Biochemist: The surface in question is a patch of helices and adjoining loops on a STAS domain-containing protein from Nonomuraea, covered by two helices of a 74-residue minibinder.

The target sequence is: MRSGLRIDTIRHLHCTVLRASGDLDHAGRERFSSCLNAVWNWSQGPVLVFDLGDLDFYDSSVIGVLAMAMQRMEDEDADGRIIVVRPSRHLLEVLRLTDLLSRVELRGSVEEAVAELTLEAEAPATCSRSSRRR

The starting binder is: MSSEKQVEKVIKKLREELKESSGPEEELELLRDAMDVIEFFIDMAKERGDDPEEIEKLENKYNELKEEYDRKAQ

In silico complex, binder last:
């Protein structure tokens, strides 16, 4: 029996968006993990944008999904970024209680995140990620 | 940091916030948030194969909060 979780993946030039809607529970965590694995190499870094604003329900599984992505980035010594957009008040409190809030970037919308990533990619070297190549 | 220490930290913060809550709806939200975080730490402890007796202590703390939640929600 599958949960009521829907995951849409969208490939952008500078990031990958994973948009979740419905219910994210223990049954949905495994499916979310499979989606994450499938899109891991779609962006350089990777740069992962989790759009969680349409979730009707979530429990500890949202923490597990984010922690799994963080762990993989550490294991691969990846220079990755995790961006969460449209976090609910409840999600923000959960992130704060687990001390994950400092390990993710927060934005109000996918559009905001994409625009900032585009500006970073087009900016002079002093304002871009190119400084990390050194 | 052990799961027990992390759960104690969550409960301490929950109790501080409950003292300052603006009403029953916020109290239910705070309880649910803390329960979700404690459940995460229990799941991690089980995946690591931690001592079942220590996991039971964490589950007892979760259940205490769940009973409190259920009473307030009625």
């Amino acid at each position: 029996m599958r949960s009521g979780l829907r995951i849409d993946t969208i490939r952008h030039l500078h990031c990958t968006v994973l948009r979740a809607s419905g219910d994210l529970d223990h049954a949905g965590r495994e499916r979310f993990s499979s989606c994450l694995n499938a899109v891991w190499n779609w962006s350089q870094g990777p740069v992962l944008v989790f759009d969680l604003g349409d979730l009707d329900f979530y429990d500890s599984s949202v923490i597990g999904v984010l922690a799994m992505a963080m762990q993989r980035m550490e294991d691969e010594d990846a220079d990755g970024r995790i961006i969460v957009v449209r976090p609910s008040r409840h999600l923000l409190e959960v992130l704060r209680l687990t001390d994950l809030l400092s390990r993710v970037e927060l934005r109000g919308s996918v559009e905001e995140a994409v625009a900032e990533l585009t500006l970073e990619a087009e900016a002079p070297a002093t304002c871009s990620r190119s400084s990390r190549r050194r | 940091m052990s799961s027990e220490k992390q759960v104690e930290k969550v409960i301490k913060k929950l109790r501080e916030e409950l003292k300052e809550s603006s009403g029953p709806e916020e109290e239910l939200e705070l309880l649910r948030d803390a329960m979700d975080v404690i459940e995460f730490f229990i799941d991690m402890a089980k995946e690591r194969g931690d001592d079942p007796e220590e996991i039971e202590k964490l589950e007892n703390k979760y259940n205490e909060l769940k009973e409190e939640y259920d009473r307030k929600a009625q």

Structural biologist: All structures and outcomes here are a model's predictions, plausible but untested by experiment. Each trial is compared with the reference, the best design so far.

Biochemist: Binder Asp36, in helix 2, only grazes target Asp59 and Ser60. Is binding predicted to improve with D36W?

Structural biologist: No, it worsens. The model cannot place the variant confidently; an indole may be too bulky beside this polar stretch.

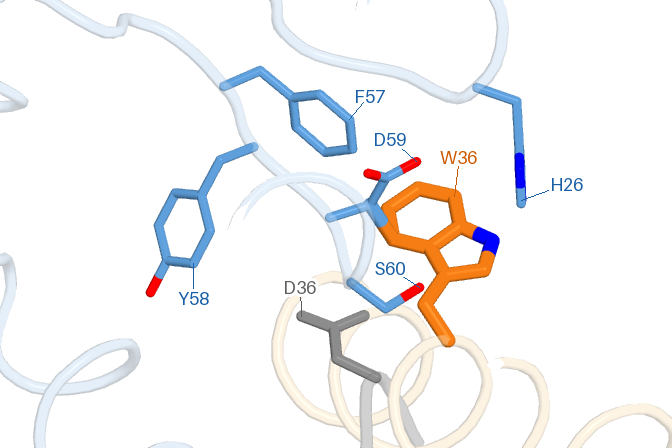
D36W near target Tyr58, Asp59 and Ser60, with the old side chain gray, the new orange and target residues blue. Here and below, any dashes link polar atoms that lie close in one sampled model; only those that persist from model to model count as bonds in the text.

Biochemist: In helix 1, binder Glu17 forms a salt bridge with target Arg96 and lies near Glu93, while binder Glu29, in helix 2, has no steady contact. Is E17W+E29Q predicted to be the better binder?

Structural biologist: No, predicted worse, with no reliable pose. Tryptophan cannot keep the salt bridge, but either substitution could be responsible.

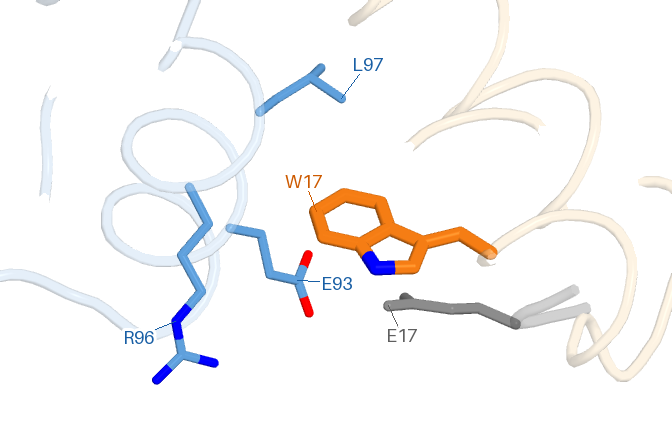
E17W near target Glu93, Arg96 and Leu97.

Biochemist: Is E17H alone, replacing that partner of Arg96, predicted better, worse or the same?

Structural biologist: Worse, and its placement is uncertain. Pairing with Arg96 probably outweighs any repulsion from Glu93.

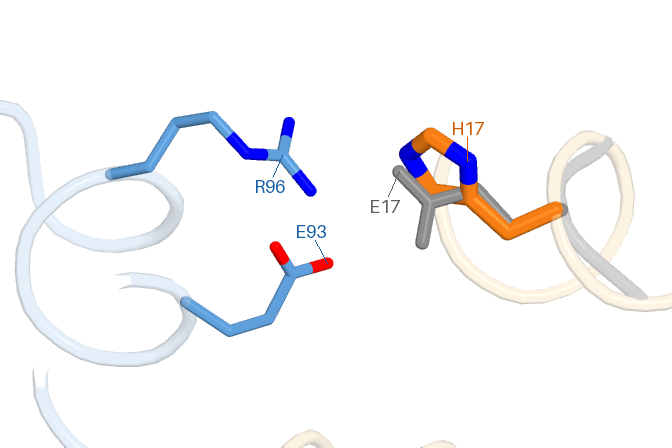
E17H, laid onto the reference pose, near target Glu93 and Arg96.

Biochemist: Binder Asp33 rests against target His90 and Glu93. True or false: D33Q would cost some predicted binding.

Structural biologist: True, and no dependable pose emerges. A short carboxylate may suit His90 better than a longer, neutral amide.

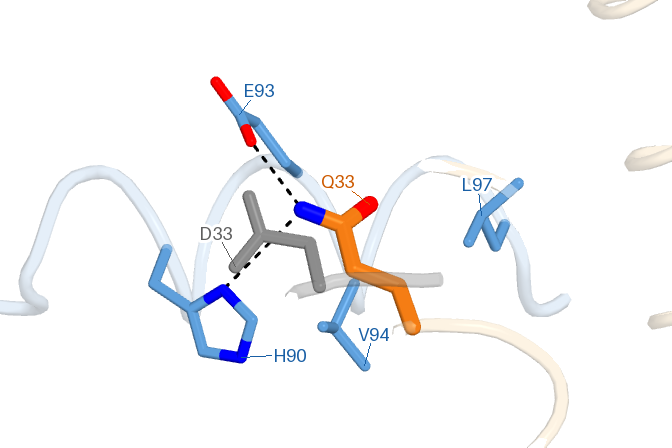
D33Q near target His90, Glu93, Val94 and Leu97.

Biochemist: Is E29K, at the binder glutamate lacking a steady partner, expected to keep, gain or lose binding?

Structural biologist: Likely to lose it; the docking becomes doubtful. The starting contacts don't explain this, though lysine might be repelled by the target's arginines.

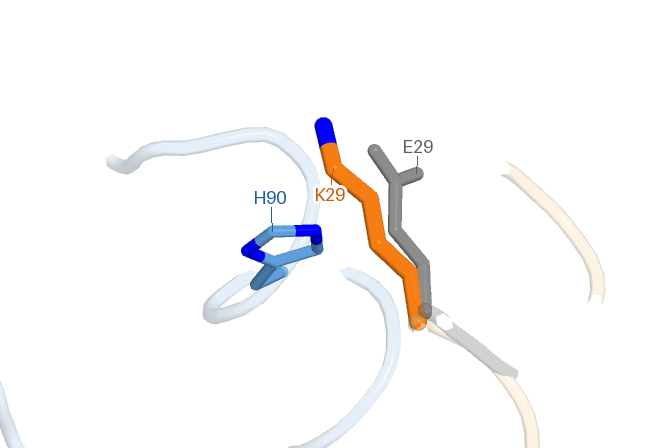
E29K, laid onto the reference pose, near target His90.

Biochemist: Binder Phe40 packs against target Ser60, Ile63 and Gly64, one turn from the lightly touching Asp36. Is D36H+F40H a predicted gain in affinity?

Structural biologist: No, a predicted loss, without a convincing pose. A polar imidazole may suit Ile63 poorly, but the two effects cannot be separated.

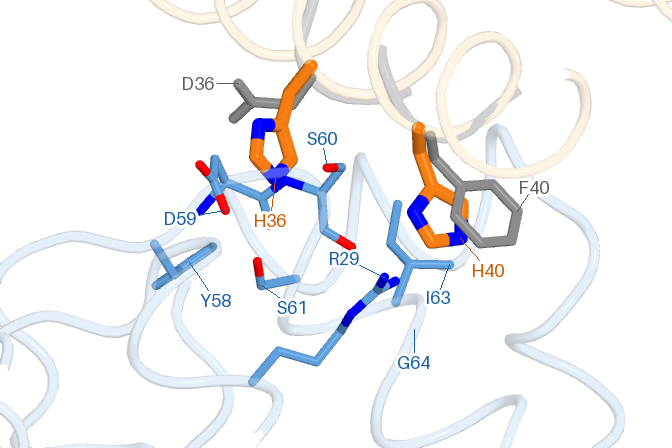
D36H+F40H, laid onto the reference pose, near target Asp59, Ser60, Ile63 and Gly64.

Biochemist: Binder Leu30 just brushes target Glu93. Does modelled binding improve with L30Y+F40A, which also replaces the ring against Ile63?

Structural biologist: No, it is worse, and the model settles on no clear arrangement. Alanine presumably leaves a gap, although the tyrosine could also contribute.

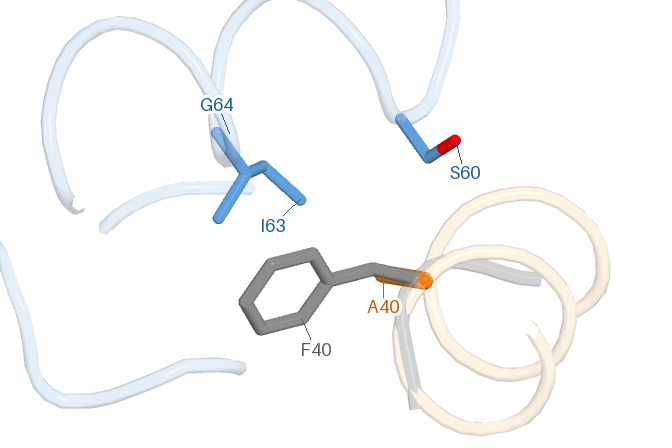
F40A, laid onto the reference pose, near target Ser60, Ile63 and Gly64.

Biochemist: Binder Lys13 lies against target Leu97 and Arg96, despite sharing the arginine's charge. Is K13W predicted to be the better binder?

Structural biologist: No, predicted worse, with no trustworthy pose. A slender, flexible chain may fit here where a rigid ring does not.

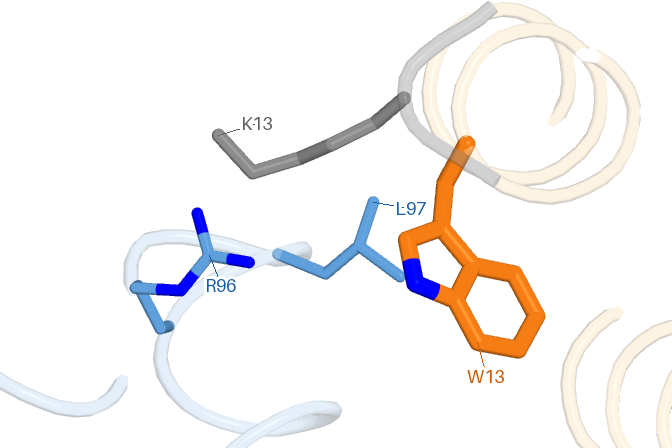
K13W near target Arg96 and Leu97.

Biochemist: Back to binder Asp36, at the edge of target Asp59 and Ser60. Is D36K predicted better, worse or the same?

Structural biologist: Worse. Despite the possible attraction to Asp59, the placement is unreliable. All replacements tried here are larger than aspartate, so space may be tight.

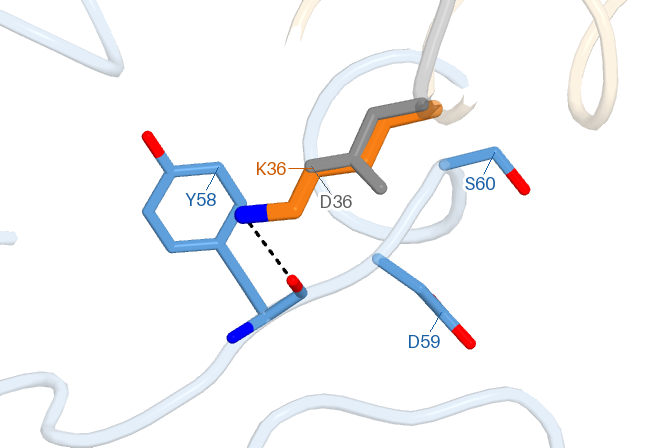
D36K near target Tyr58, Asp59 and Ser60.

Biochemist: Binder Asp43 hydrogen-bonds to target His26, and Phe40 covers Ile63 and Gly64. True or false: F40I+D43K would cost predicted binding.

Structural biologist: True, and the pose is uncertain. Isoleucine has less reach, and lysine brings positive charge near target Arg29; either might be the cause.

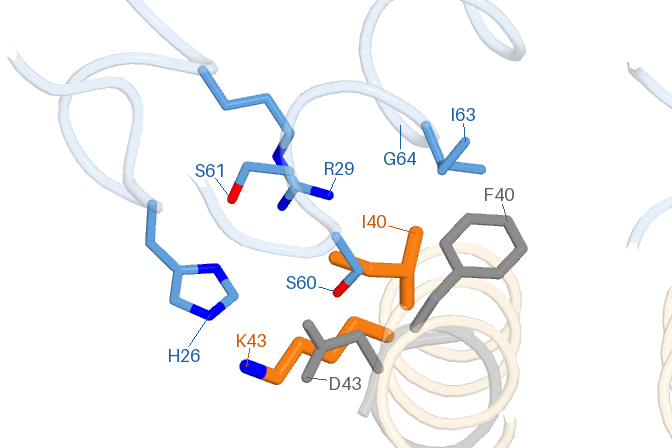
F40I+D43K near target His26, Arg29, Ser60, Ile63 and Gly64.

Biochemist: Binder Val37 nestles against target Val94, Leu97 and Thr98. Is V37D expected to keep, gain or lose binding?

Structural biologist: Likely to lose it, with no well-defined docking. Burying a carboxylate against this largely nonpolar patch is probably costly.

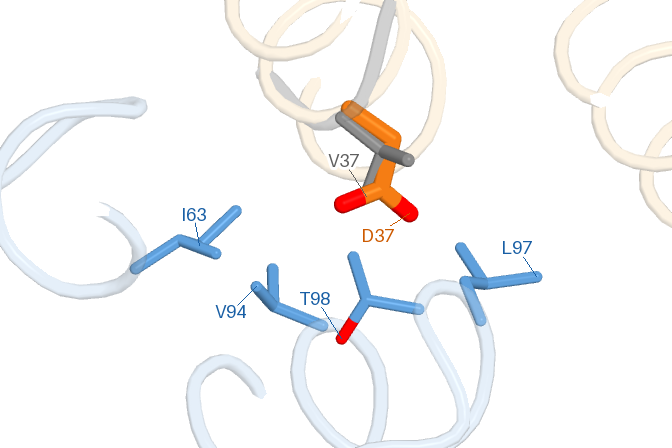
V37D, laid onto the reference pose, near target Ile63, Val94, Leu97 and Thr98.

Biochemist: Binder Glu39 makes only glancing contact with target His26 and Ser60. Is E39Q a predicted gain-of-affinity substitution?

Structural biologist: Yes, predicted affinity improves greatly, and this becomes the reference. Gln39 itself has no steady contact, but binder Val10 now packs against target Leu97, and binder Glu29 forms a salt bridge with target Arg89. Removing a negative charge near target Asp59 may let the binder settle, though that is inference.

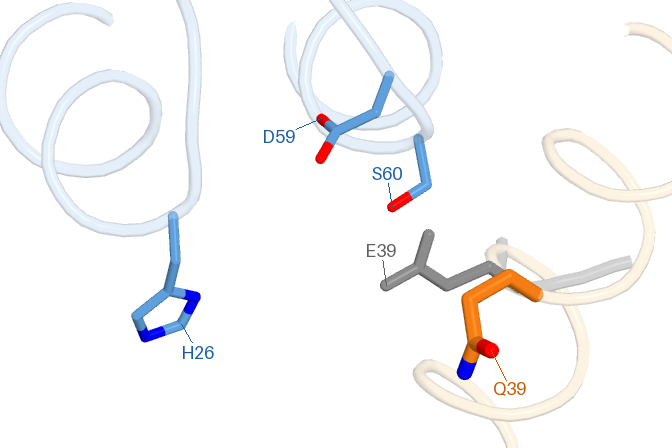
E39Q near target His26, Asp59 and Ser60.

Biochemist: In this reference, binder Phe40 touches target Ser60 and Ile63. Does predicted binding improve with F40V?

Structural biologist: No, it worsens. Valine reaches only Ser60 and the pose shifts: binder Val10 picks up target Thr98, but Glu29 loses Arg89. This isolated substitution suggests that the large ring helps seat the binder, consistent with the earlier paired trials.

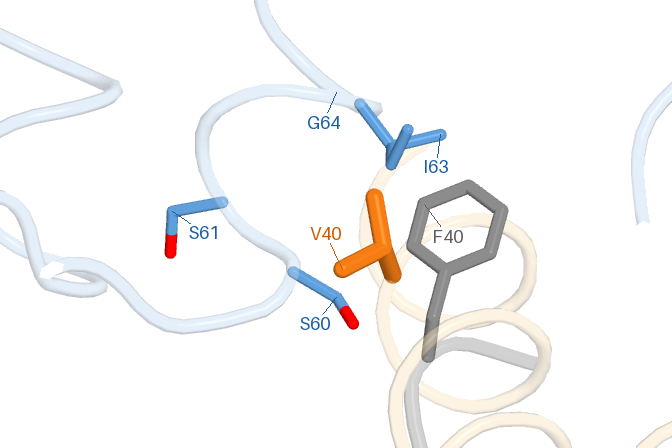
F40V near target Ser60, Ile63 and Gly64.

Biochemist: Binder Lys9 forms a salt bridge with target Asp99, and Val37 contacts Val94, Leu97 and Thr98. Is K9R+V37A predicted to be the better binder?

Structural biologist: Yes, predicted better, and it becomes the reference, retaining E39Q. Arg9 keeps the bridge, while Ala37 touches only Leu97. Binder Phe40 gains target Thr98 and Leu100, and binder Arg32 meets target His90. Alanine may allow a closer approach without aspartate's charge, but neither substitution can be credited alone.

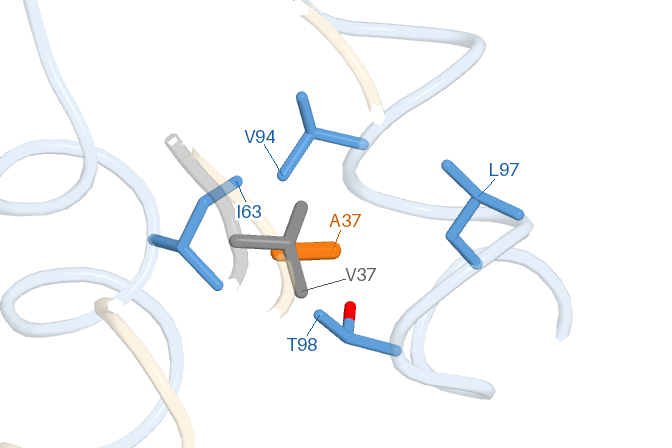
V37A near target Ile63, Val94, Leu97 and Thr98.

Biochemist: Binder Leu14 has no steady target contact. Is L14I predicted better, worse or the same?

Structural biologist: About the same, so the reference stays. Ile14 reaches target Leu97, but that extra contact apparently adds little.

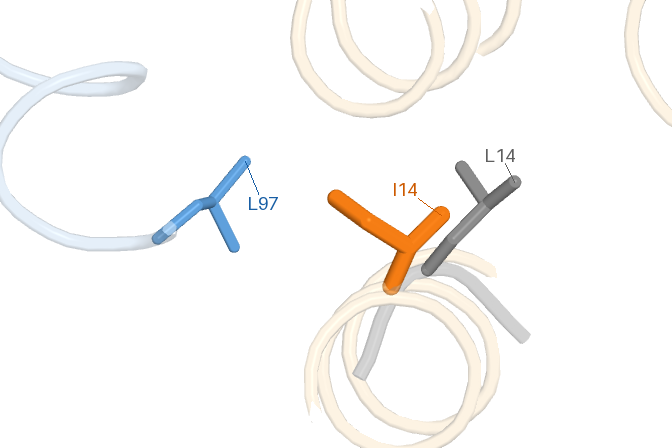
L14I near target Leu97.

Biochemist: Binder Lys13 still lies against target Arg96 and Leu97. True or false: K13E would cost predicted binding.

Structural biologist: True, and the loss is large. Glu13 holds no steady contact, and the binder adopts a different pose. Charge matching with Arg96 looks attractive, but lysine's packing probably matters more, as K13W also suggests.

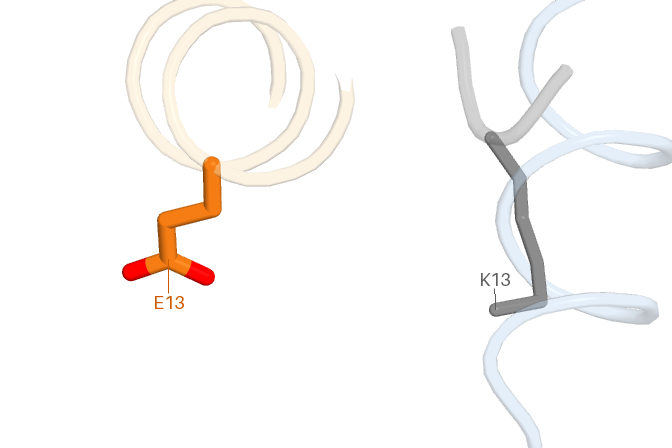
K13E, with the reference binder laid onto the new pose and no target residue close enough to be drawn.

Biochemist: Which design comes out best overall?

Structural biologist: K9R+V37A+E39Q, predicted to bind far better than the start, with a confidently modelled interface.

Its sequence is: MSSEKQVERVIKKLREELKESSGPEEELELLRDAMDAIQFFIDMAKERGDDPEEIEKLENKYNELKEEYDRKAQ

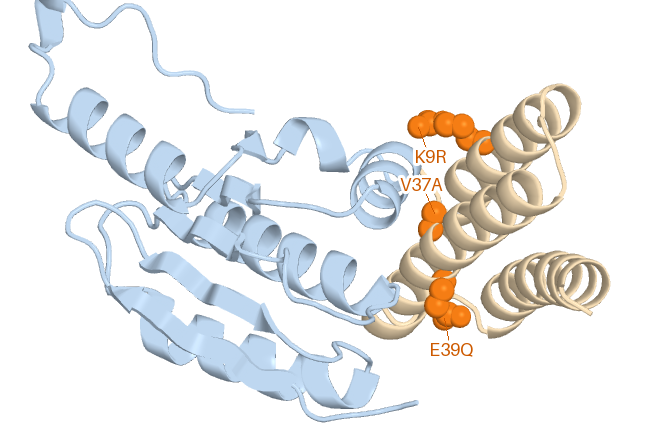
The whole final complex, with the target pale blue, the binder pale orange and side chains that differ from the start as orange spheres.

Biochemist: What does this target want from a binder?

Structural biologist: The predictions favor a nonpolar center with polar partners around it. Binder Phe40 supplies a large ring against target Ile63, Gly64, Ala67, Thr98 and Leu100, with Phe41 also on Thr98. Position 37 suits a small nonpolar residue against Leu97, and Lys13 lays its long chain across Arg96 and Leu97.

Around them, the model favors a positive residue at 9 for target Asp99 and an acid at 17 for Arg96. Binder Glu29 packs against Arg89, Asp33 forms a salt bridge with it, and both Asp33 and Asp36 hydrogen-bond to His90. Position 39 does better as a neutral amide, which in the final model touches Ser60, also the hydrogen-bond partner of binder Asp43.

The predictions argue against shrinking Phe40, burying an acid at 37, enlarging Asp36, removing the acids at 17, 29 or 33, and putting tryptophan or glutamate at 13.